An arginine on a loop of the bacterial protein GlcG stands out in this target site, a positive charge set between two leucines. Nearby helices present a largely nonpolar surface. The binder is an 81-residue minibinder. All structures and binding effects described here come from computation rather than experiment.

Target sequence: MTQALLEAVLFAAQQEAQRQQLSITVTVVDTGGHVRALVRHEGCSYFALESSRLKAVTASQLRLPSHVVGELGQKFPALQASFATNPAISGLPGGFPLVWQNAVIGGVGIAGGNFEQDQAIGAACAAAIAQPTENGSAVQ

Starting binder: STPAETVRRARRAARAAVRERPEVFSQYSNGDALRRELRDFLKNPLRRFILQGVLDNVDDAELIVDALARAAYEGPGDADD

Computed backbone of the complex, before any changes:
């Protein structure tokens, strides 16, 4: 993950939080789950910091949005049991894998809004570095 | 269940998964890019367990990979249902 890609992700989070008039925490991690950036807006609680990091790590390591991980845990009891034994997994909305040049290069995690707001901001971050598909059927 | 029935079940589950979760499968350039990612994805035991569950407990890794890539990028030409 280059510095330019990291900055594009952080800018997208800032812009969407401003549009929604939200104080958020955003965490970006690399493919190893190691923090590349953490920005806590004024007024965000400690739990938003921890939650944003876990969402980013979950998305980076499982290569799925954190809300998808949460929904799978609700649908499949064996998955829920496996997730419950791993303190790094968060099934709360707001975590997204970051895809660049057909590879997952890290994850982003958003906390501080409601579930829909956190998810929308995380999606905007992932979209900020997304590339069109070769078939021209990119979803924007 | 027969091998052909297993293929049909996997392809149906894959179409449902892609329809439900386009944000998971649509971030790649084409079906071959998704196949490469999914083969790497399946190397991790927890990730493999997740994907097998999503596809109705199909445990054939290449069937899982191919069914999802077809569903996401290669169109409804899969008239096997």
């Amino acid at each position: 993950m280059t510095q330019a890609l990291l900055e594009a992700v952080l800018f997208a989070a800032q812009q969407e939080a401003q549009r929604q008039q939200l104080s958020i925490t955003v965490t970006v991690v690399d493919t190893g789950g190691h923090v590349r950036a953490l920005v806590r807006h004024e007024g965000c609680s400690y739990f938003a910091l921890e939650s944003s990091r876990l969402k980013a790590v979950t998305a980076s390591q499982l290569r799925l949005p954190s809300h998808v991980v949460g929904e799978l845990g609700q649908k499949f009891p064996a998955l829920q049991a496996s997730f419950a034994t791993n303190p790094a997994i968060s099934g709360l909305p707001g975590g997204f894998p970051l895809v660049w040049q057909n590879a997952v290069i890290g994850g982003v995690g958003i906390a501080g809004g409601n579930f829909e707001q956190d998810q929308a901001i995380g999606a905007a971050c992932a979209a900020a570095i997304a590339q069109p598909t070769e078939n021209g059927s990119a979803v924007q | 269940s027969t091998p052909a029935e297993t293929v049909r079940r996997a392809r149906r589950a894959a179409r449902a998964a892609v329809r439900e979760r386009p944000e998971v499968f649509s971030q790649y350039s084409n079906g071959d890019a998704l196949r490469r990612e999914l083969r790497d994805f399946l190397k991790n035991p927890l990730r493999r367990f997740i994907l097998q569950g999503v596809l109705d407990n199909v445990d054939d890794a290449e069937l899982i990979v191919d069914a999802l890539a077809r569903a996401a990028y290669e169109g409804p030409g899969d008239a096997d249902d």

Each round alters the parent sequence, meaning the best binder so far. Changed residues always belong to the binder.

Round 1. What happens when two loop neighbors change, Gln27 to Val and Tyr28 to His?

Result: Predicted affinity decreases, and the parent stays. Both original residues lie against target Val99, and Tyr28 also meets target Asn102. The variant cannot be placed reliably, and neither change can be blamed alone.

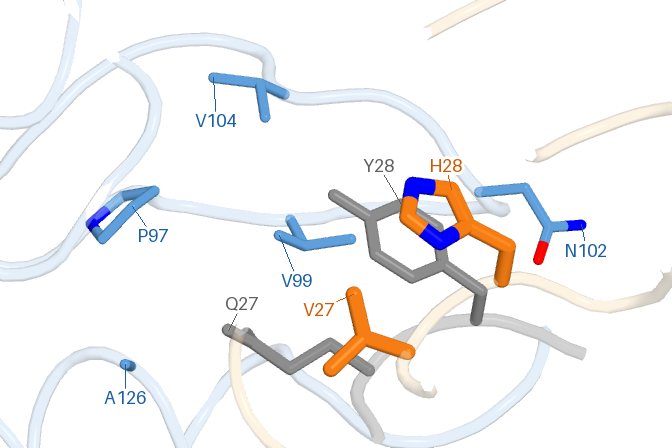
Gln27 to Val and Tyr28 to His, with old side chains gray, new ones orange, and target residues, including Val99 and Asn102, blue. The close-ups each come from a single predicted structure, whose polar contacts are dashed; the text follows the consensus of the predictions, so the two can differ.

Round 2. How does Arg47 to Met, in helix 3, fare?

Result: The rank is about level, so arginine stays. It hydrogen-bonds to the backbone of target Gln61 and rests on Leu62, but sits near the target's positive Arg63. Methionine may trade that bond for less repulsion, though its placement is uncertain.

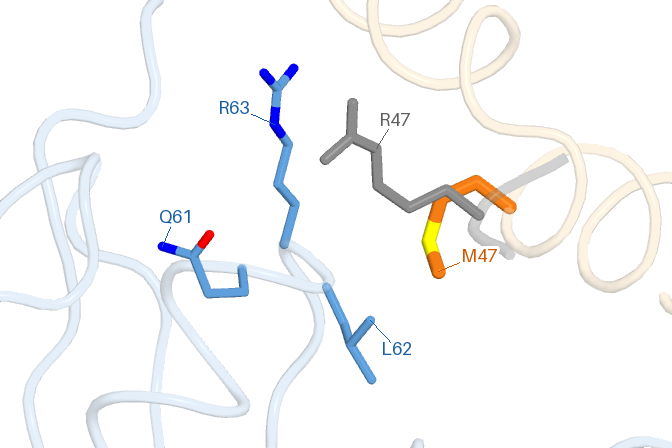
Arg47 to Met beside target Gln61, Leu62 and Arg63.

Round 3. What about Arg47 to Lys?

Result: This variant ranks lower and is dropped. Lysine keeps the charge near target Arg63 but may be too short to reproduce the bond to Gln61. No dependable structure confirms this.

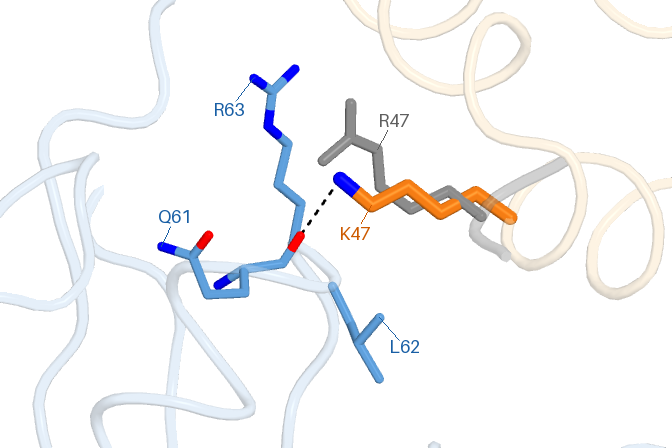
Arg47 to Lys beside target Gln61, Leu62 and Arg63.

Round 4. What follows from the loop changes Arg21 to Tyr and Ser26 to Asn?

Result: Predicted affinity increases greatly, and this becomes the parent sequence. Arg21 touched target Val68 and formed a salt bridge with Glu71; tyrosine covers both Val68 and Leu72. Binder Glu20 gains a salt bridge to target Lys75, and binder Val24 now meets Val68. Position 26 only grazes target Thr133 either way. A ring on nonpolar surface is the likelier explanation, but the changes are not tested separately.

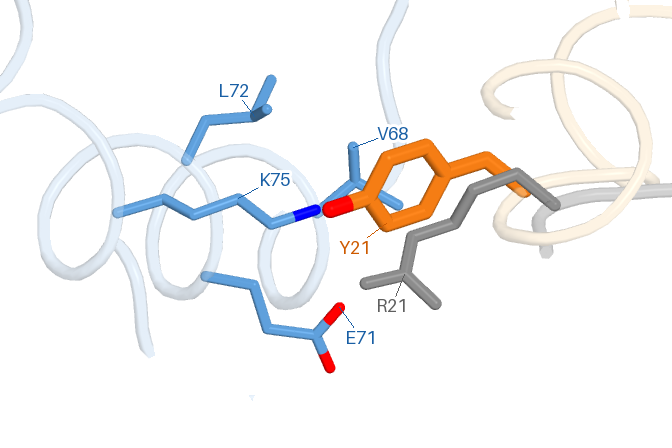
Arg21 to Tyr with target Val68, Glu71, Leu72 and Lys75.

Round 5. What does Glu23 to Leu do in the same loop?

Result: It is expected to hurt badly and is discarded. Glutamate hydrogen-bonds to target His67, which a leucine side chain cannot do. That loss may be the cause, although the variant has no trustworthy pose.

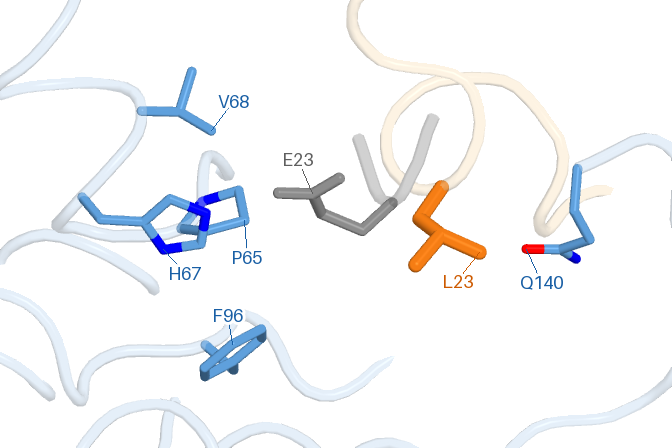
Glu23 to Leu near target Pro65, His67 and Val68.

Round 6. How does Tyr28 to Phe compare?

Result: Predicted affinity hardly moves, and tyrosine is retained. Phenylalanine keeps the contact with target Asn102 while losing Val99, suggesting that the hydroxyl contributes little.

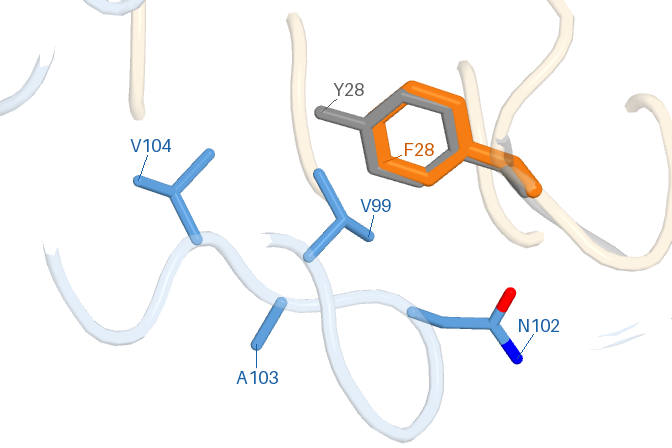
Tyr28 to Phe near target Val99 and Asn102.

Round 7. What if Glu23 to Asp accompanies Leu46 to Val, in helix 3?

Result: The pair is inferior by the score and is not kept. Aspartate loses the bond to target His67. Leu46 lay against target Leu62 and Phe83, whereas valine only brushes Leu62. Both shorter side chains seem to lack reach, and either could be responsible.

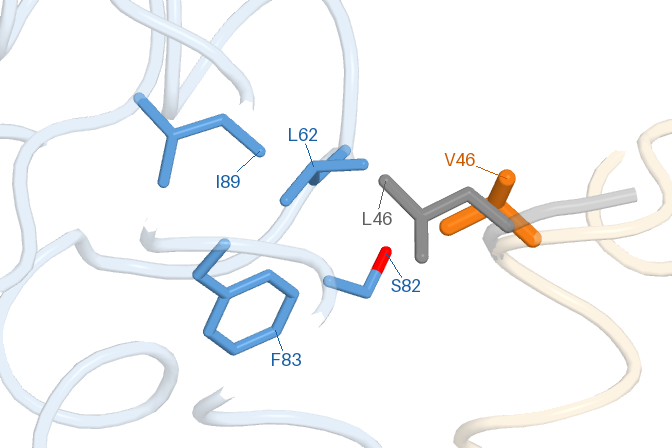
Leu46 to Val near target Leu62 and Phe83.

Round 8. What comes of reversing a charge with Arg47 to Glu?

Result: The change is computed to be strongly unfavorable, so arginine remains, bonded to the target's Gln61 backbone and lying along Leu62 and Arg63. Glutamate might be expected to attract Arg63, yet no reliable complex emerges. Given the methionine and lysine results, side-chain shape probably matters alongside charge.

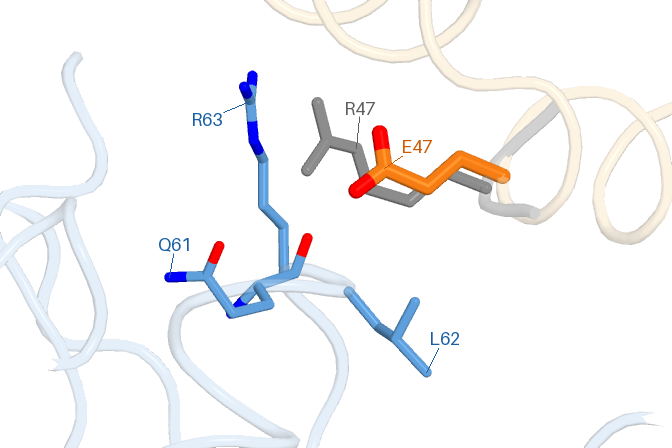
Arg47 to Glu beside target Gln61, Leu62 and Arg63.

Round 9. How do Tyr21 to Met and, in helix 4, Ala72 to Met perform together?

Result: They rank far lower, and the parent stands. Met21 touches target Glu71, Leu72 and Lys75 but gives up the tyrosine's contact with Val68. Binder position 72 loses its backbone hydrogen bond to target Val139. The binder also shifts, separating its Ser29 from target Glu134 and its Val54 from target Leu72. This rearrangement may explain the drop, whichever change drives it.

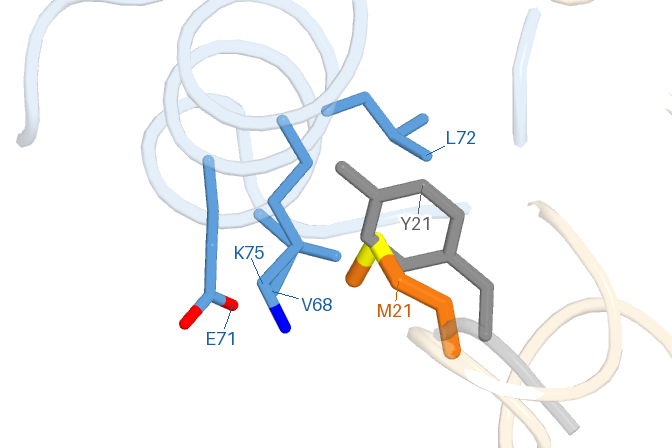
Tyr21 to Met near target Val68, Glu71, Leu72 and Lys75, with the old binder laid onto the new pose.

Round 10. What about Asp40 to Ala, in helix 2, with Ala72 to Val?

Result: Predicted affinity decreases sharply, and both are dropped. In the parent, Asp40 forms a salt bridge with target Arg63, and Ala72 bonds to the backbone of target Val139. Losing the bridge is a plausible cause, but the changes are coupled and the new pose is uncertain.

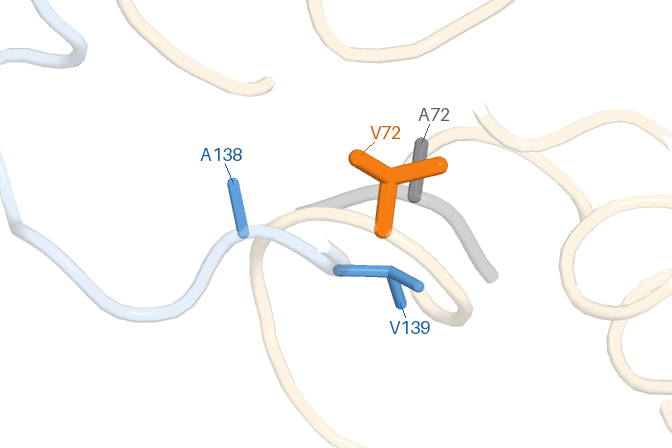
Ala72 to Val near target Ala138 and Val139.

Round 11. What does Ala72 to Asn do alone?

Result: It roughly ties with the parent, which stays. The backbone bond to target Val139 gives way to a faint touch on Asn135, and binder Asn30 replaces Ser29 in packing against target Glu134. That backbone bond appears dispensable.

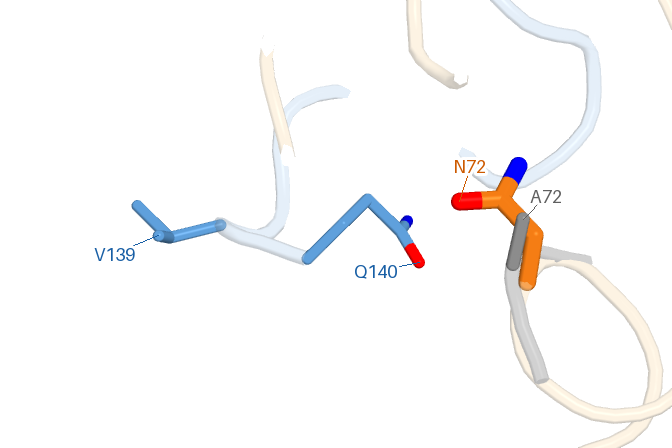
Ala72 to Asn near target Val139 and Gln140.

Round 12. Where does Glu37 to Arg, in helix 2, rank?

Result: It ranks much lower and is set aside. A salt bridge to target Arg63 becomes a meeting of positive charges. The new arginine touches target Asn102 and bonds to its backbone, apparently too little compensation, while binder Ser29 stops packing against target Glu134.

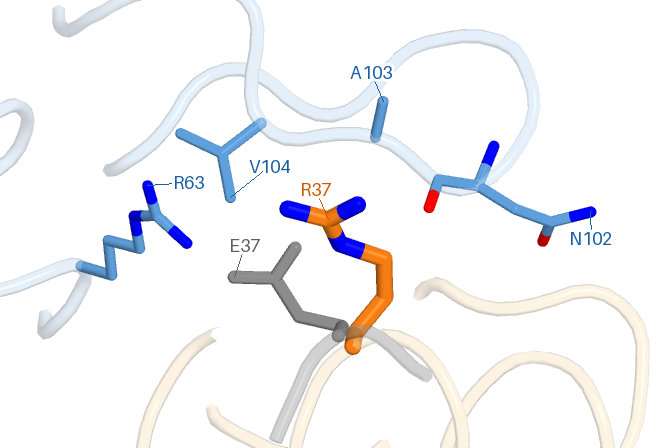
Glu37 to Arg near target Arg63 and Asn102.

Round 13. What is the effect of Tyr73 to Phe, in helix 4?

Result: The computed effect is about neutral, so tyrosine stays. Its contact with target Thr133 disappears with phenylalanine and therefore seems to count for little.

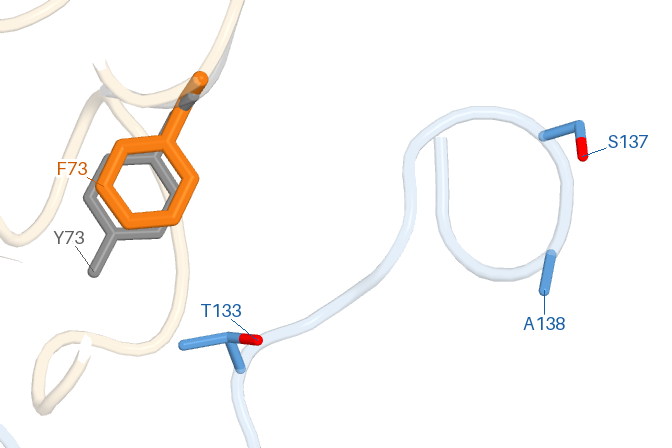
Tyr73 to Phe near target Thr133, Ser137 and Ala138.

Round 14. How does Phe41 to Arg, in helix 2, fare?

Result: It is superior by the score and joins the parent sequence. Phenylalanine rested against target Arg63 and Leu64. Arginine still lies along Arg63 and adds a hydrogen bond to its backbone, which seems to outweigh both the nearby like charge and the lost Leu64 contact.

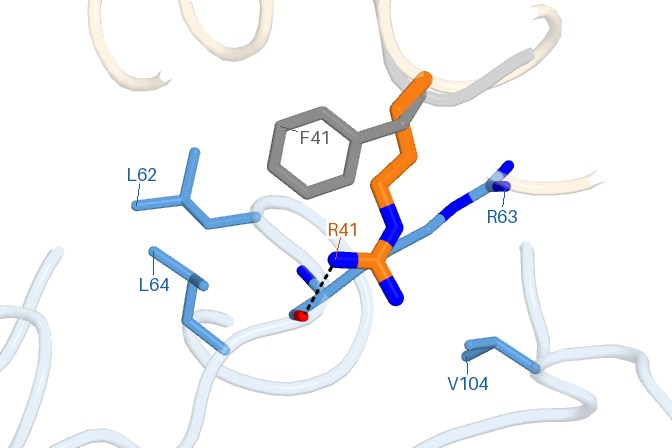
Phe41 to Arg near target Leu62, Arg63 and Leu64.

Round 15. What happens with Gly53 to Val, in helix 3?

Result: The change is expected to help and is carried forward. Glycine scarcely reached target Phe76, while valine fits against both Phe76 and Leu79, probably burying more nonpolar surface. Elsewhere, binder Glu23 loses contact with target Pro65, and the charge of binder Arg41 is no longer close to target Arg63.

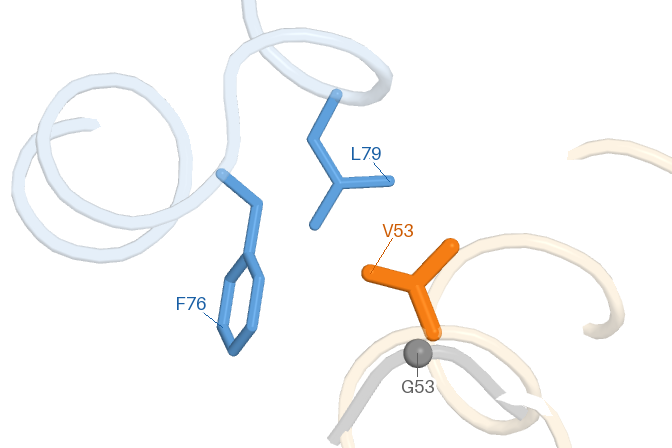
Gly53 to Val with target Phe76 and Leu79.

Round 16. What about Tyr28 to Leu?

Result: A large decrease in predicted affinity leaves the parent in place. Tyrosine contacts target Val99 and Asn102, while the leucine variant has no dependable placement. Since phenylalanine was tolerated, a broad aromatic ring may be what suits this spot.

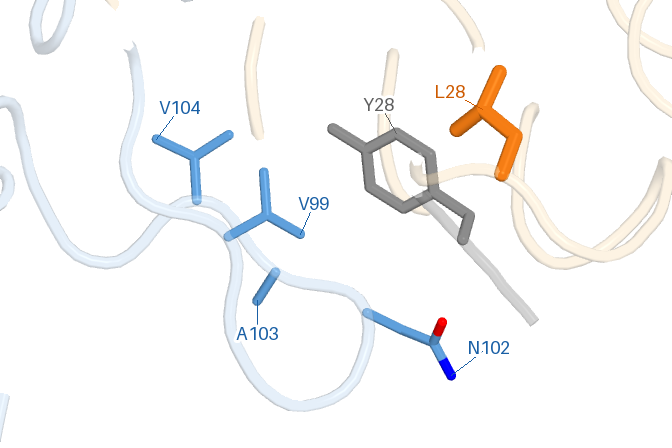
Tyr28 to Leu near target Val99 and Asn102, with the variant laid onto the earlier design's pose.

Round 17. How does Glu37 to Phe compare?

Result: It is far inferior by the score and is dropped. Phenylalanine cannot form the salt bridge to target Arg63, and its pose is unresolved. Together with the arginine result, this suggests that the negative charge itself matters.

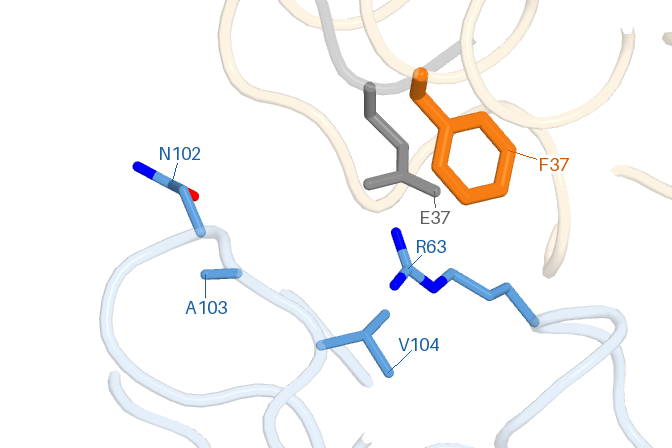
Glu37 to Phe near target Arg63 and Asn102.

Round 18. What does Ser1 to Gln do at the binder's amino terminus?

Result: The rank is essentially unchanged, and serine stays. Neither residue makes lasting contact with the target.

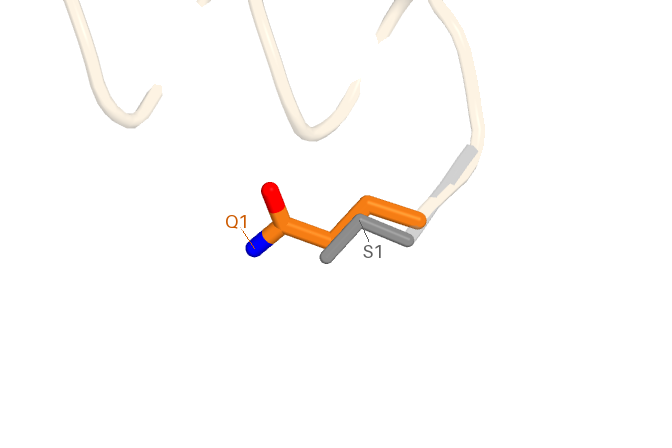
Ser1 to Gln, with no target residue close enough to draw.

The best design of the series comes from round 15. It carries Arg21 to Tyr, Ser26 to Asn, Phe41 to Arg and Gly53 to Val, ranks far above the start, and has a confidently predicted interface.

Final binder: STPAETVRRARRAARAAVREYPEVFNQYSNGDALRRELRDRLKNPLRRFILQVVLDNVDDAELIVDALARAAYEGPGDADD

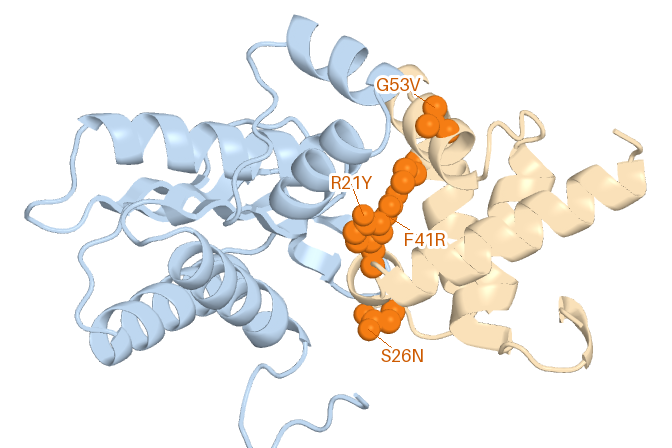
The final complex, with the target pale blue, the binder pale orange, and side chains that differ from the start as orange spheres.

Around the target's Arg63, the predictions favor acidic binder residues at 37 and, less certainly, 40, plus arginines at 41 and 47 that hydrogen-bond to the target backbone. Against the target's nonpolar surface, they favor hydrophobic side chains along helix 3: Leu46, Phe49, Ile50, Val53 and Val54, though only positions 46 and 53 are varied here. In the binder's loop, they favor tyrosine at 21 over target Val68 and Leu72, glutamate at 23 reaching target His67, and tyrosine or phenylalanine at 28 beside target Asn102.

The same predictions argue against arginine or phenylalanine at 37, lysine or glutamate at 47, leucine at 23 or 28, and shortening 23 and 46 together. The single changes at binder positions 1, 72 and 73 make little computed difference.